# Stepwise changes to a nanobody against an Asp23/Gls24 family protein

The target is an Asp23/Gls24 family envelope stress response protein from Nocardiopsaceae, possibly just one domain of it.

Target sequence: MAAADGDPGEVARRLVREAERFPDVVELSSGGFGTLTTPVPGGRVLGVAVRDDSVEVGVVVRFGRPLPEIAAELRRGLTPVAGGRTVHVSVEDVVAGLRDGARTGG

Starting nanobody, numbered sequentially along the chain: EVQLAESGGGLVEPGGSLRLSCAASGRPVSEVIMGWGRQAPGKQRELVATITRKGTQLYVDSVKGRFTISRDNAKNTVYLQMNSLKPEDTAVYYCNAYETSPSGRNGDSWGQGTQVTVSS

All structures and binding effects described here come from computation rather than measurement.

## Trial 1: Tyr59Arg + Ser101Leu

The binder's Tyr59, in CDR2, grazes target Phe63, while Ser101 in CDR3 has no lasting contact. Computed binding goes down sharply, and the starting sequence remains the working design. The variant has no reliable pose, a loss that such slight original contacts do not explain.

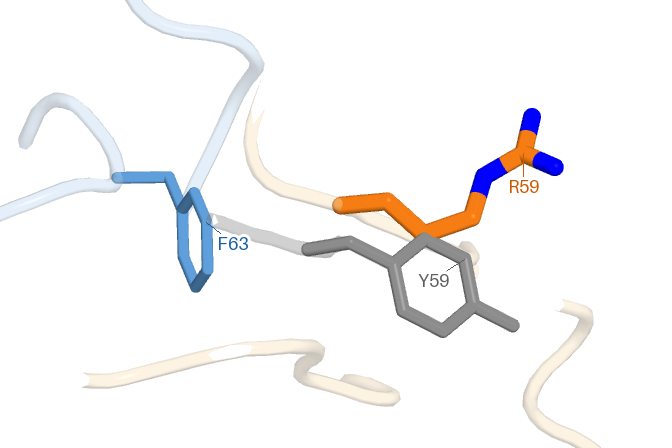
Tyr59Arg near Phe63, with the old side chain gray, the new one orange and target residues blue. The close-ups each come from a single predicted structure, whose polar contacts are dashed; the description keeps to bonds found in a majority of the models.

## Trial 2: Gly104Leu

Gly104 in CDR3 only brushes target His88. The change is predicted to be harmless but brings no gain, and is not kept. Binder Pro102 now rests on target Ser90, but the leucine finds no steady partner, so its hydrophobic surface probably goes unused.

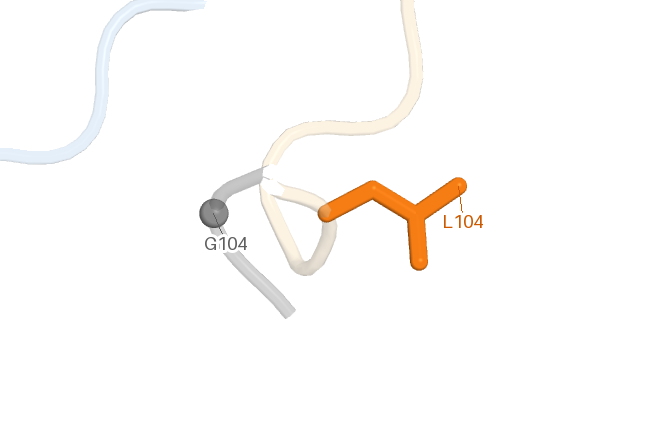
Gly104Leu, with the old binder laid onto the new pose and no target residue near enough to draw.

## Trial 3: Gly104Asp + Asn106Asp

Along with Gly104, this trial replaces CDR3's Asn106, which hydrogen-bonds to the backbone of target Val89. The pair is expected to enhance affinity and enters the working design. Asp104 still only skims His88, while Asp106 trades the backbone bond for a salt bridge with Arg75 on a target helix. That charge pairing is a plausible reason, though neither change is tested alone.

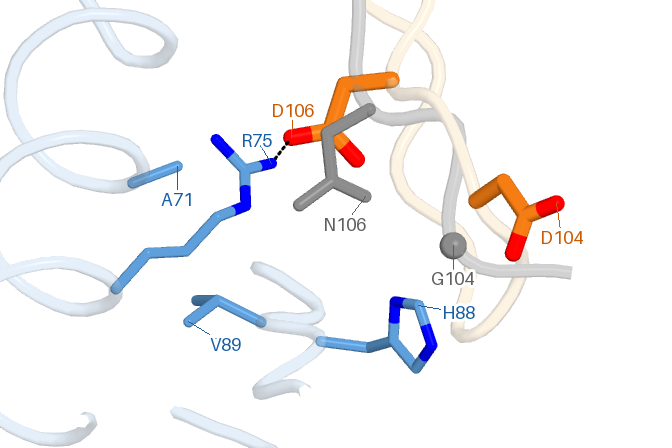
Asn106Asp and Gly104Asp with target Ala71, Arg75, His88 and Val89.

## Trial 4: Tyr98Met

Tyr98 in CDR3 lies against target Leu67 and Pro68, in a helix, and Val91, in a strand. The methionine variant is expected to be a much weaker binder, so tyrosine stays. No dependable pose emerges. A broad, rigid ring probably spans this hydrophobic patch better than a flexible chain.

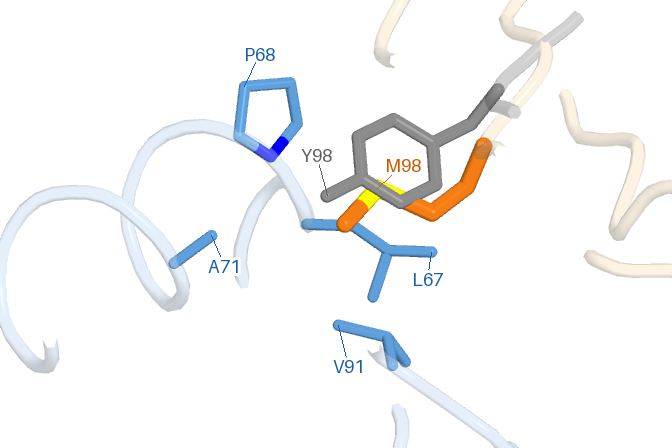
Tyr98Met with target Leu67, Pro68, Ala71 and Val91.

## Trial 5: Arg53Lys + Asp104Asn

Arg53 in CDR2 holds target Glu92 by a salt bridge and a backbone hydrogen bond, whereas Asp104 is marginal to His88. Computed binding goes down, and both changes are dropped. Asn104 gains contacts with target Arg75, Val87, His88 and Val89, but Lys53 hardly reaches Glu92. Losing arginine's branched, hydrogen-bonding tip may outweigh those gains, although the two effects cannot be separated.

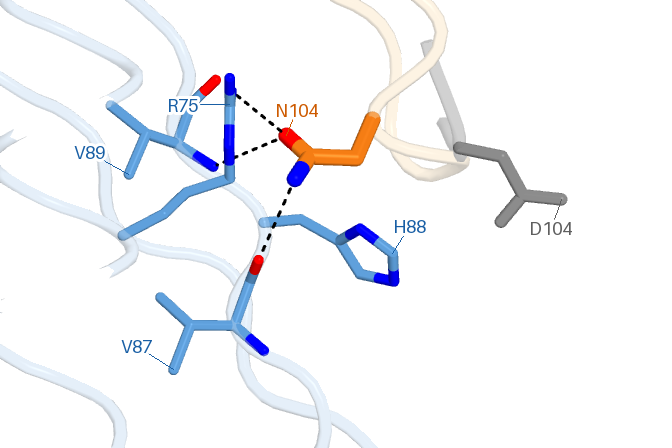
Asp104Asn with target Arg75, Val87, His88 and Val89.

## Trial 6: Ile33Trp

Ile33 in CDR1 sits against target Leu67. Tryptophan is predicted to be very harmful and is discarded. The complex cannot be modelled with confidence, perhaps because the large ring does not fit a space suited to isoleucine.

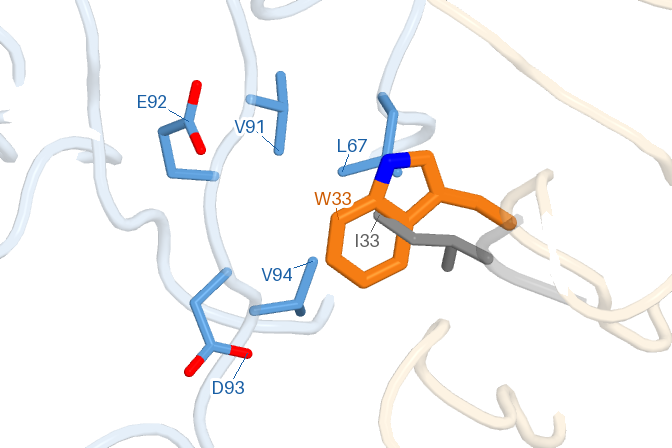
Ile33Trp with target Leu67 and Val91 to Val94.

## Trial 7: Thr100Ser

In the working design, CDR3's Thr100 touches target Ser90 and Val91, hydrogen-bonding to Ser90 and to the Val91 backbone. Computed binding goes up with serine, which is carried forward. Ser100 keeps only the packing on Ser90 and the backbone bond, so the contacts do not explain the gain. Shedding a methyl group may let the loop settle more easily against the target strand.

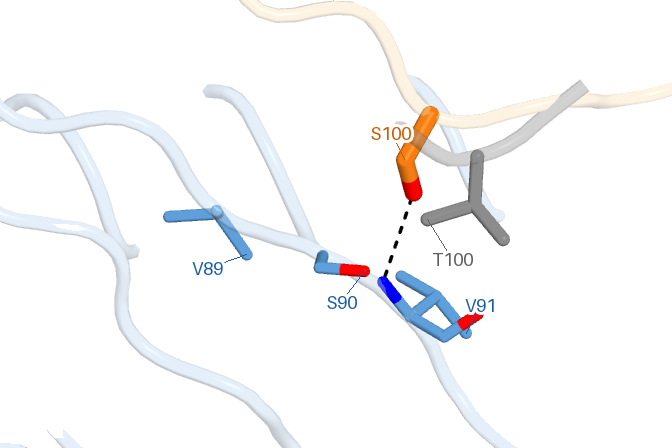
Thr100Ser with target Val89, Ser90 and Val91.

## Trial 8: Ile33Leu + Pro102Ala

Ile33 contacts target Leu67, and CDR3's Pro102 rests on target His88 while hydrogen-bonding to it through the backbone. These changes are expected to reduce affinity greatly, and neither is adopted. Leu33 reaches Val91 and Val94 as well as Leu67, and binder Asp61 gains a salt bridge with target Arg99. Ala102 keeps the hydrogen bond but loses the packing. A looser loop or a poorer fit at position 33 could be responsible.

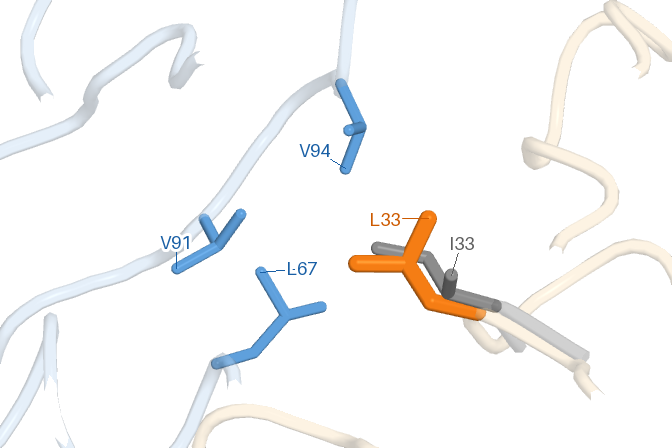
Ile33Leu with target Leu67, Val91 and Val94.

## Trial 9: Ile33Val + Ser100Leu

Ile33 leans on target Leu67, while Ser100 meets Ser90 and bonds to the Val91 backbone. The result is expected to be a far weaker binder, leaving the working design unchanged. There is no trustworthy pose. Valine shortens a hydrophobic contact and leucine puts bulk where a small hydroxyl group sat, so either might be at fault.

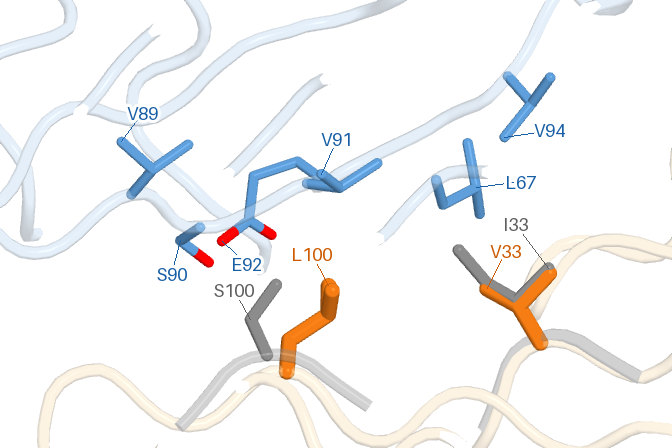
Ser100Leu and Ile33Val laid onto the earlier pose, with target Leu67, Val89 to Glu92, and Val94.

## Trial 10: Lys54Arg

Lys54 in CDR2 forms a salt bridge with target Asp93. Computed binding stays about level, and lysine is retained. Arg54 makes the same bridge, suggesting that either positive side chain serves here.

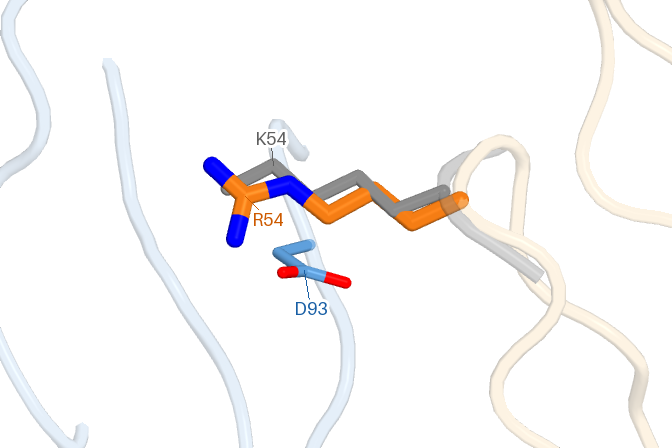
Lys54Arg with target Asp93.

## Trial 11: Pro102Gly

Pro102 meets target His88 through both packing and a backbone hydrogen bond. Glycine is predicted to be harmful and is set aside. It only grazes target Glu56 and His88, and a regained bridge from binder Asp61 to target Arg99 does not compensate. Proline probably supplies both contact surface and loop stiffness, consistent with the earlier alanine variant.

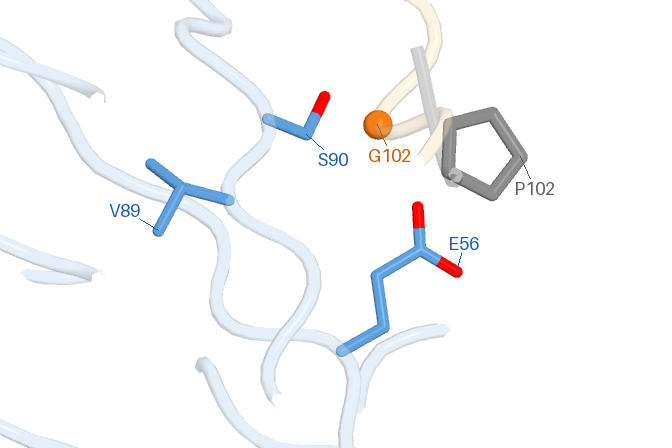
Pro102Gly with target Glu56, Val89 and Ser90, the old binder laid onto the new pose.

## Trial 12: Tyr98Glu + Ser100Asp

Tyr98 covers target Leu67, Pro68 and Val91, and Ser100 lies along Ser90 and Val91. Computed binding goes down steeply, so both original residues stay. No convincing pose is found. Burying a charge on the hydrophobic patch is likely to be costly, and the aspartate may add to the penalty.

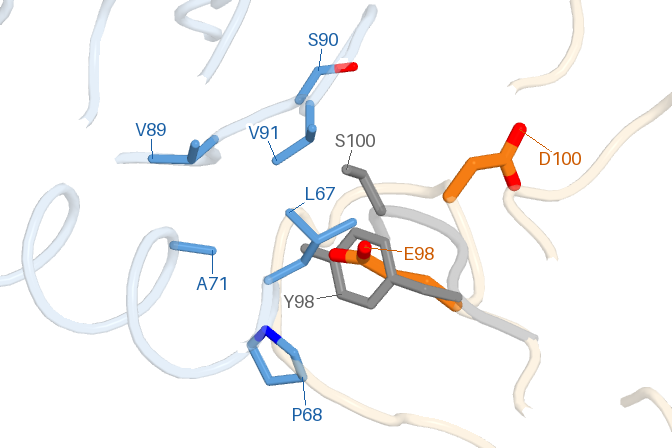
Tyr98Glu and Ser100Asp laid onto the earlier pose, with target Leu67, Pro68, Ala71 and Val89 to Val91.

## Trial 13: Tyr59Phe + Ser100Asp

Tyr59 lightly touches target Phe63, and Ser100 bonds to the target's Val91 backbone. The combination is expected to reduce affinity and is not kept. Phe59 behaves much like tyrosine, but Asp100 loses serine's contacts and sits near the negative target Glu92. Binder Arg53 loses its salt bridge to Glu92, while gaining a bond to the Val91 backbone. Charge repulsion is a likely, though not isolated, cause.

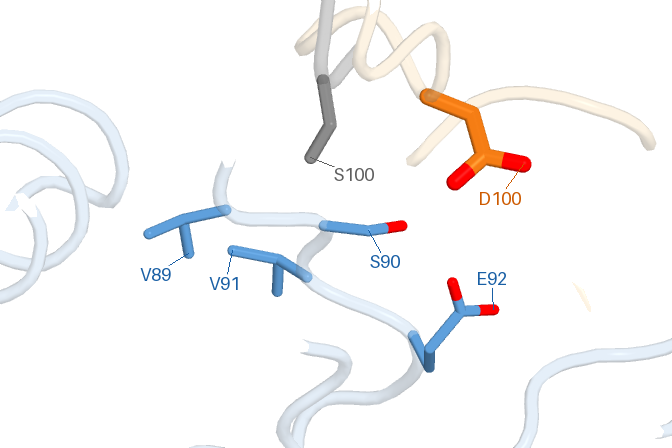
Ser100Asp with target Val89, Ser90, Val91 and Glu92.

## Trial 14: Thr52Ser

Thr52 in CDR2 presses against target Val94. Serine is predicted to be strongly harmful, so threonine remains. Ser52 loses Val94 and merely brushes Asp93, although binder Ile33 now reaches Val94. Unlike at position 100, threonine's methyl group appears to provide important hydrophobic packing.

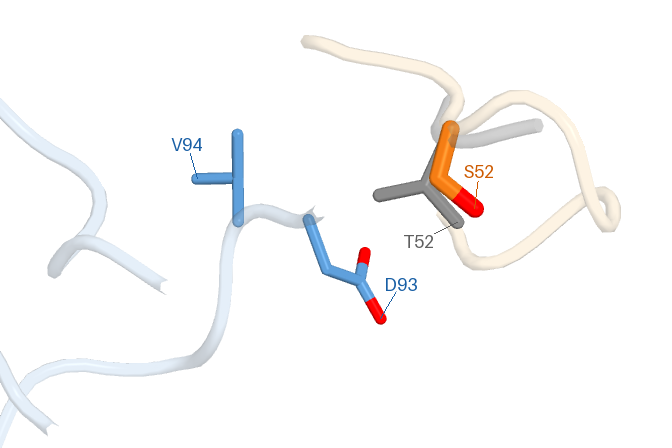
Thr52Ser with target Asp93 and Val94.

## Trial 15: Lys54Arg + Leu58Ala

Lys54 pairs with target Asp93, and CDR2's Leu58 contacts target Phe63, Val94, Val95 and Ala96. This variant is expected to be a stronger binder and becomes the working design.

Ala58 keeps all those partners except Ala96, while Arg54 gives up the salt bridge for glancing contacts. Binder Thr52 now packs against and hydrogen-bonds to target Asp93, and Ile33 reaches Val91, though Arg53 loses its bond to the Glu92 backbone. Since Lys54Arg alone made little difference, the smaller residue at 58 probably lets CDR2 seat better, possibly with help from the arginine.

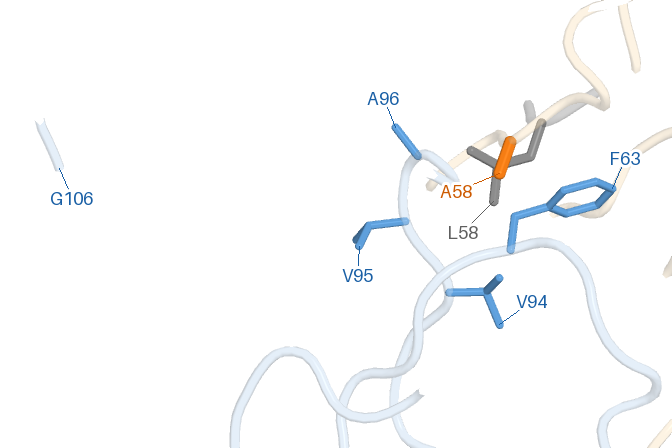
Leu58Ala with target Phe63, Val94, Val95, Ala96 and Gly106.

## Trial 16: Thr52Glu

Thr52 now touches target Asp93 and Val94 and hydrogen-bonds to Asp93. Glutamate is expected to reduce affinity severely and is rejected. The pose becomes uncertain, plausibly because a longer, negative side chain faces target Glu92 and Asp93 without replacing threonine's snug fit.

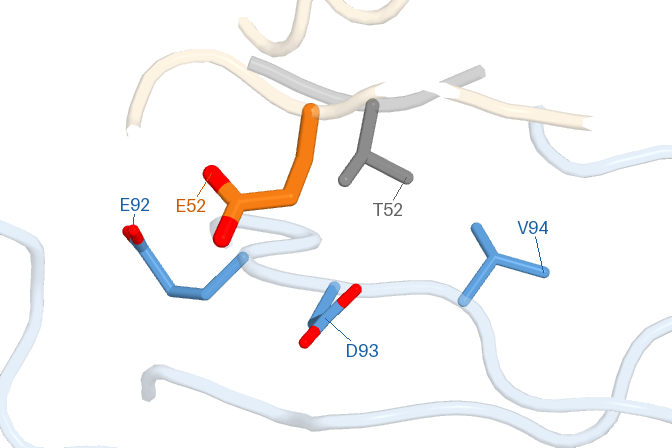
Thr52Glu with target Glu92, Asp93 and Val94.

## Trial 17: Thr50Arg + Ala58Leu

In CDR2, Thr50 and Ala58 both contact target Phe63, and Ala58 also meets Val94 and Val95. Computed binding goes down markedly, and the working design stands. Arg50 extends to target Leu67, bringing charge into hydrophobic surroundings. Leu58 regains Ala96 and Arg53 regains its bond to the Glu92 backbone, but the Thr52 contacts with Asp93 and the Ile33 contact with Val91 vanish. This reversal fits the idea that bulk at 58 hinders seating, though Arg50 may contribute.

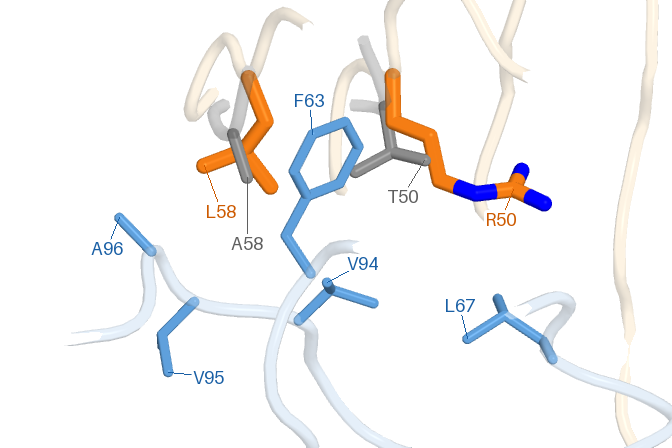
Ala58Leu and Thr50Arg with target Phe63, Leu67, Val94, Val95 and Ala96.

## Trial 18: Tyr59Phe + Tyr98Leu

Tyr59 sits at the fringe of target Phe63, while Tyr98 spans Leu67, Pro68 and Val91. The pair is predicted to be highly harmful and is discarded. No reliable pose results. Given the methionine result, losing the ring at 98 is the likelier cause, and hydrophobicity alone seems insufficient there.

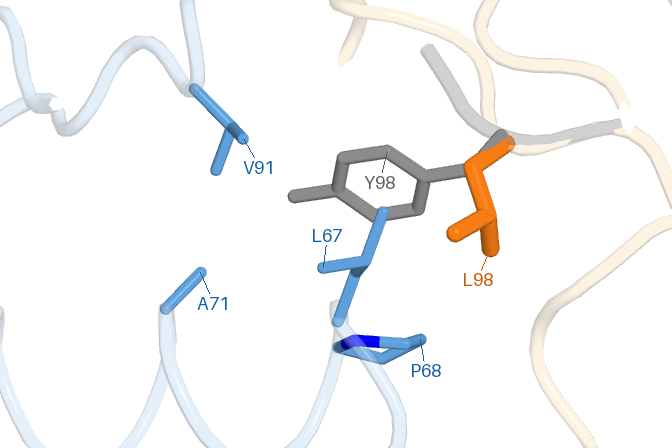
Tyr98Leu laid onto the earlier pose, with target Leu67, Pro68, Ala71 and Val91.

## The final design

The best design comes from trial 15 and carries Lys54Arg + Leu58Ala + Thr100Ser + Gly104Asp + Asn106Asp. It is expected to be a much stronger binder than the starting nanobody, and its interface is modelled with confidence.

Final sequence: EVQLAESGGGLVEPGGSLRLSCAASGRPVSEVIMGWGRQAPGKQRELVATITRRGTQAYVDSVKGRFTISRDNAKNTVYLQMNSLKPEDTAVYYCNAYESSPSDRDGDSWGQGTQVTVSS

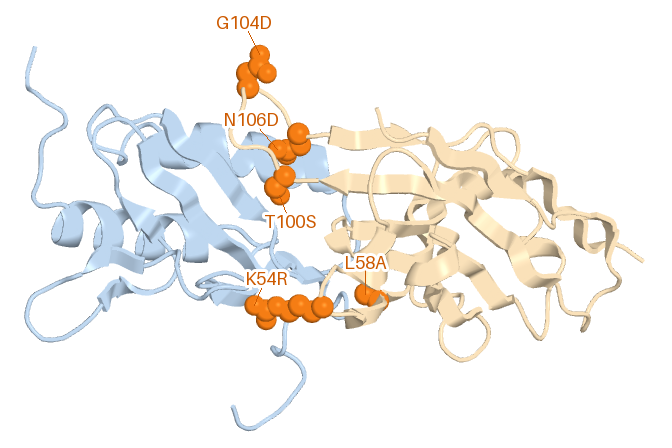
The final complex, with the target pale blue, the binder pale orange and side chains that differ from the start as orange spheres.

## What this target wants from a binder

The predictions favor closely fitted hydrophobic contacts: binder Tyr98 over target Leu67, Pro68 and Val91, with Ile33 alongside. Target Phe63 is met by binder Leu47, Thr50, Val60 and a small residue, alanine, at 58.

Along the target stretch from His88 to Val94, they favor proline at binder position 102, serine at 100 and threonine at 52, whose hydrogen bond to target Asp93 is joined by one from Thr56. Opposite charges pair binder Arg53 with target Glu92 and binder Asp106 with target Arg75. Positions 54 and 104 appear more tolerant.

The predictions argue against removing the ring at 98, reshaping 33, adding bulk at 50 or 58, loosening 102, or placing negative charge at 52 or 100 near the target's acidic residues. Extra contacts alone do not guarantee better computed binding.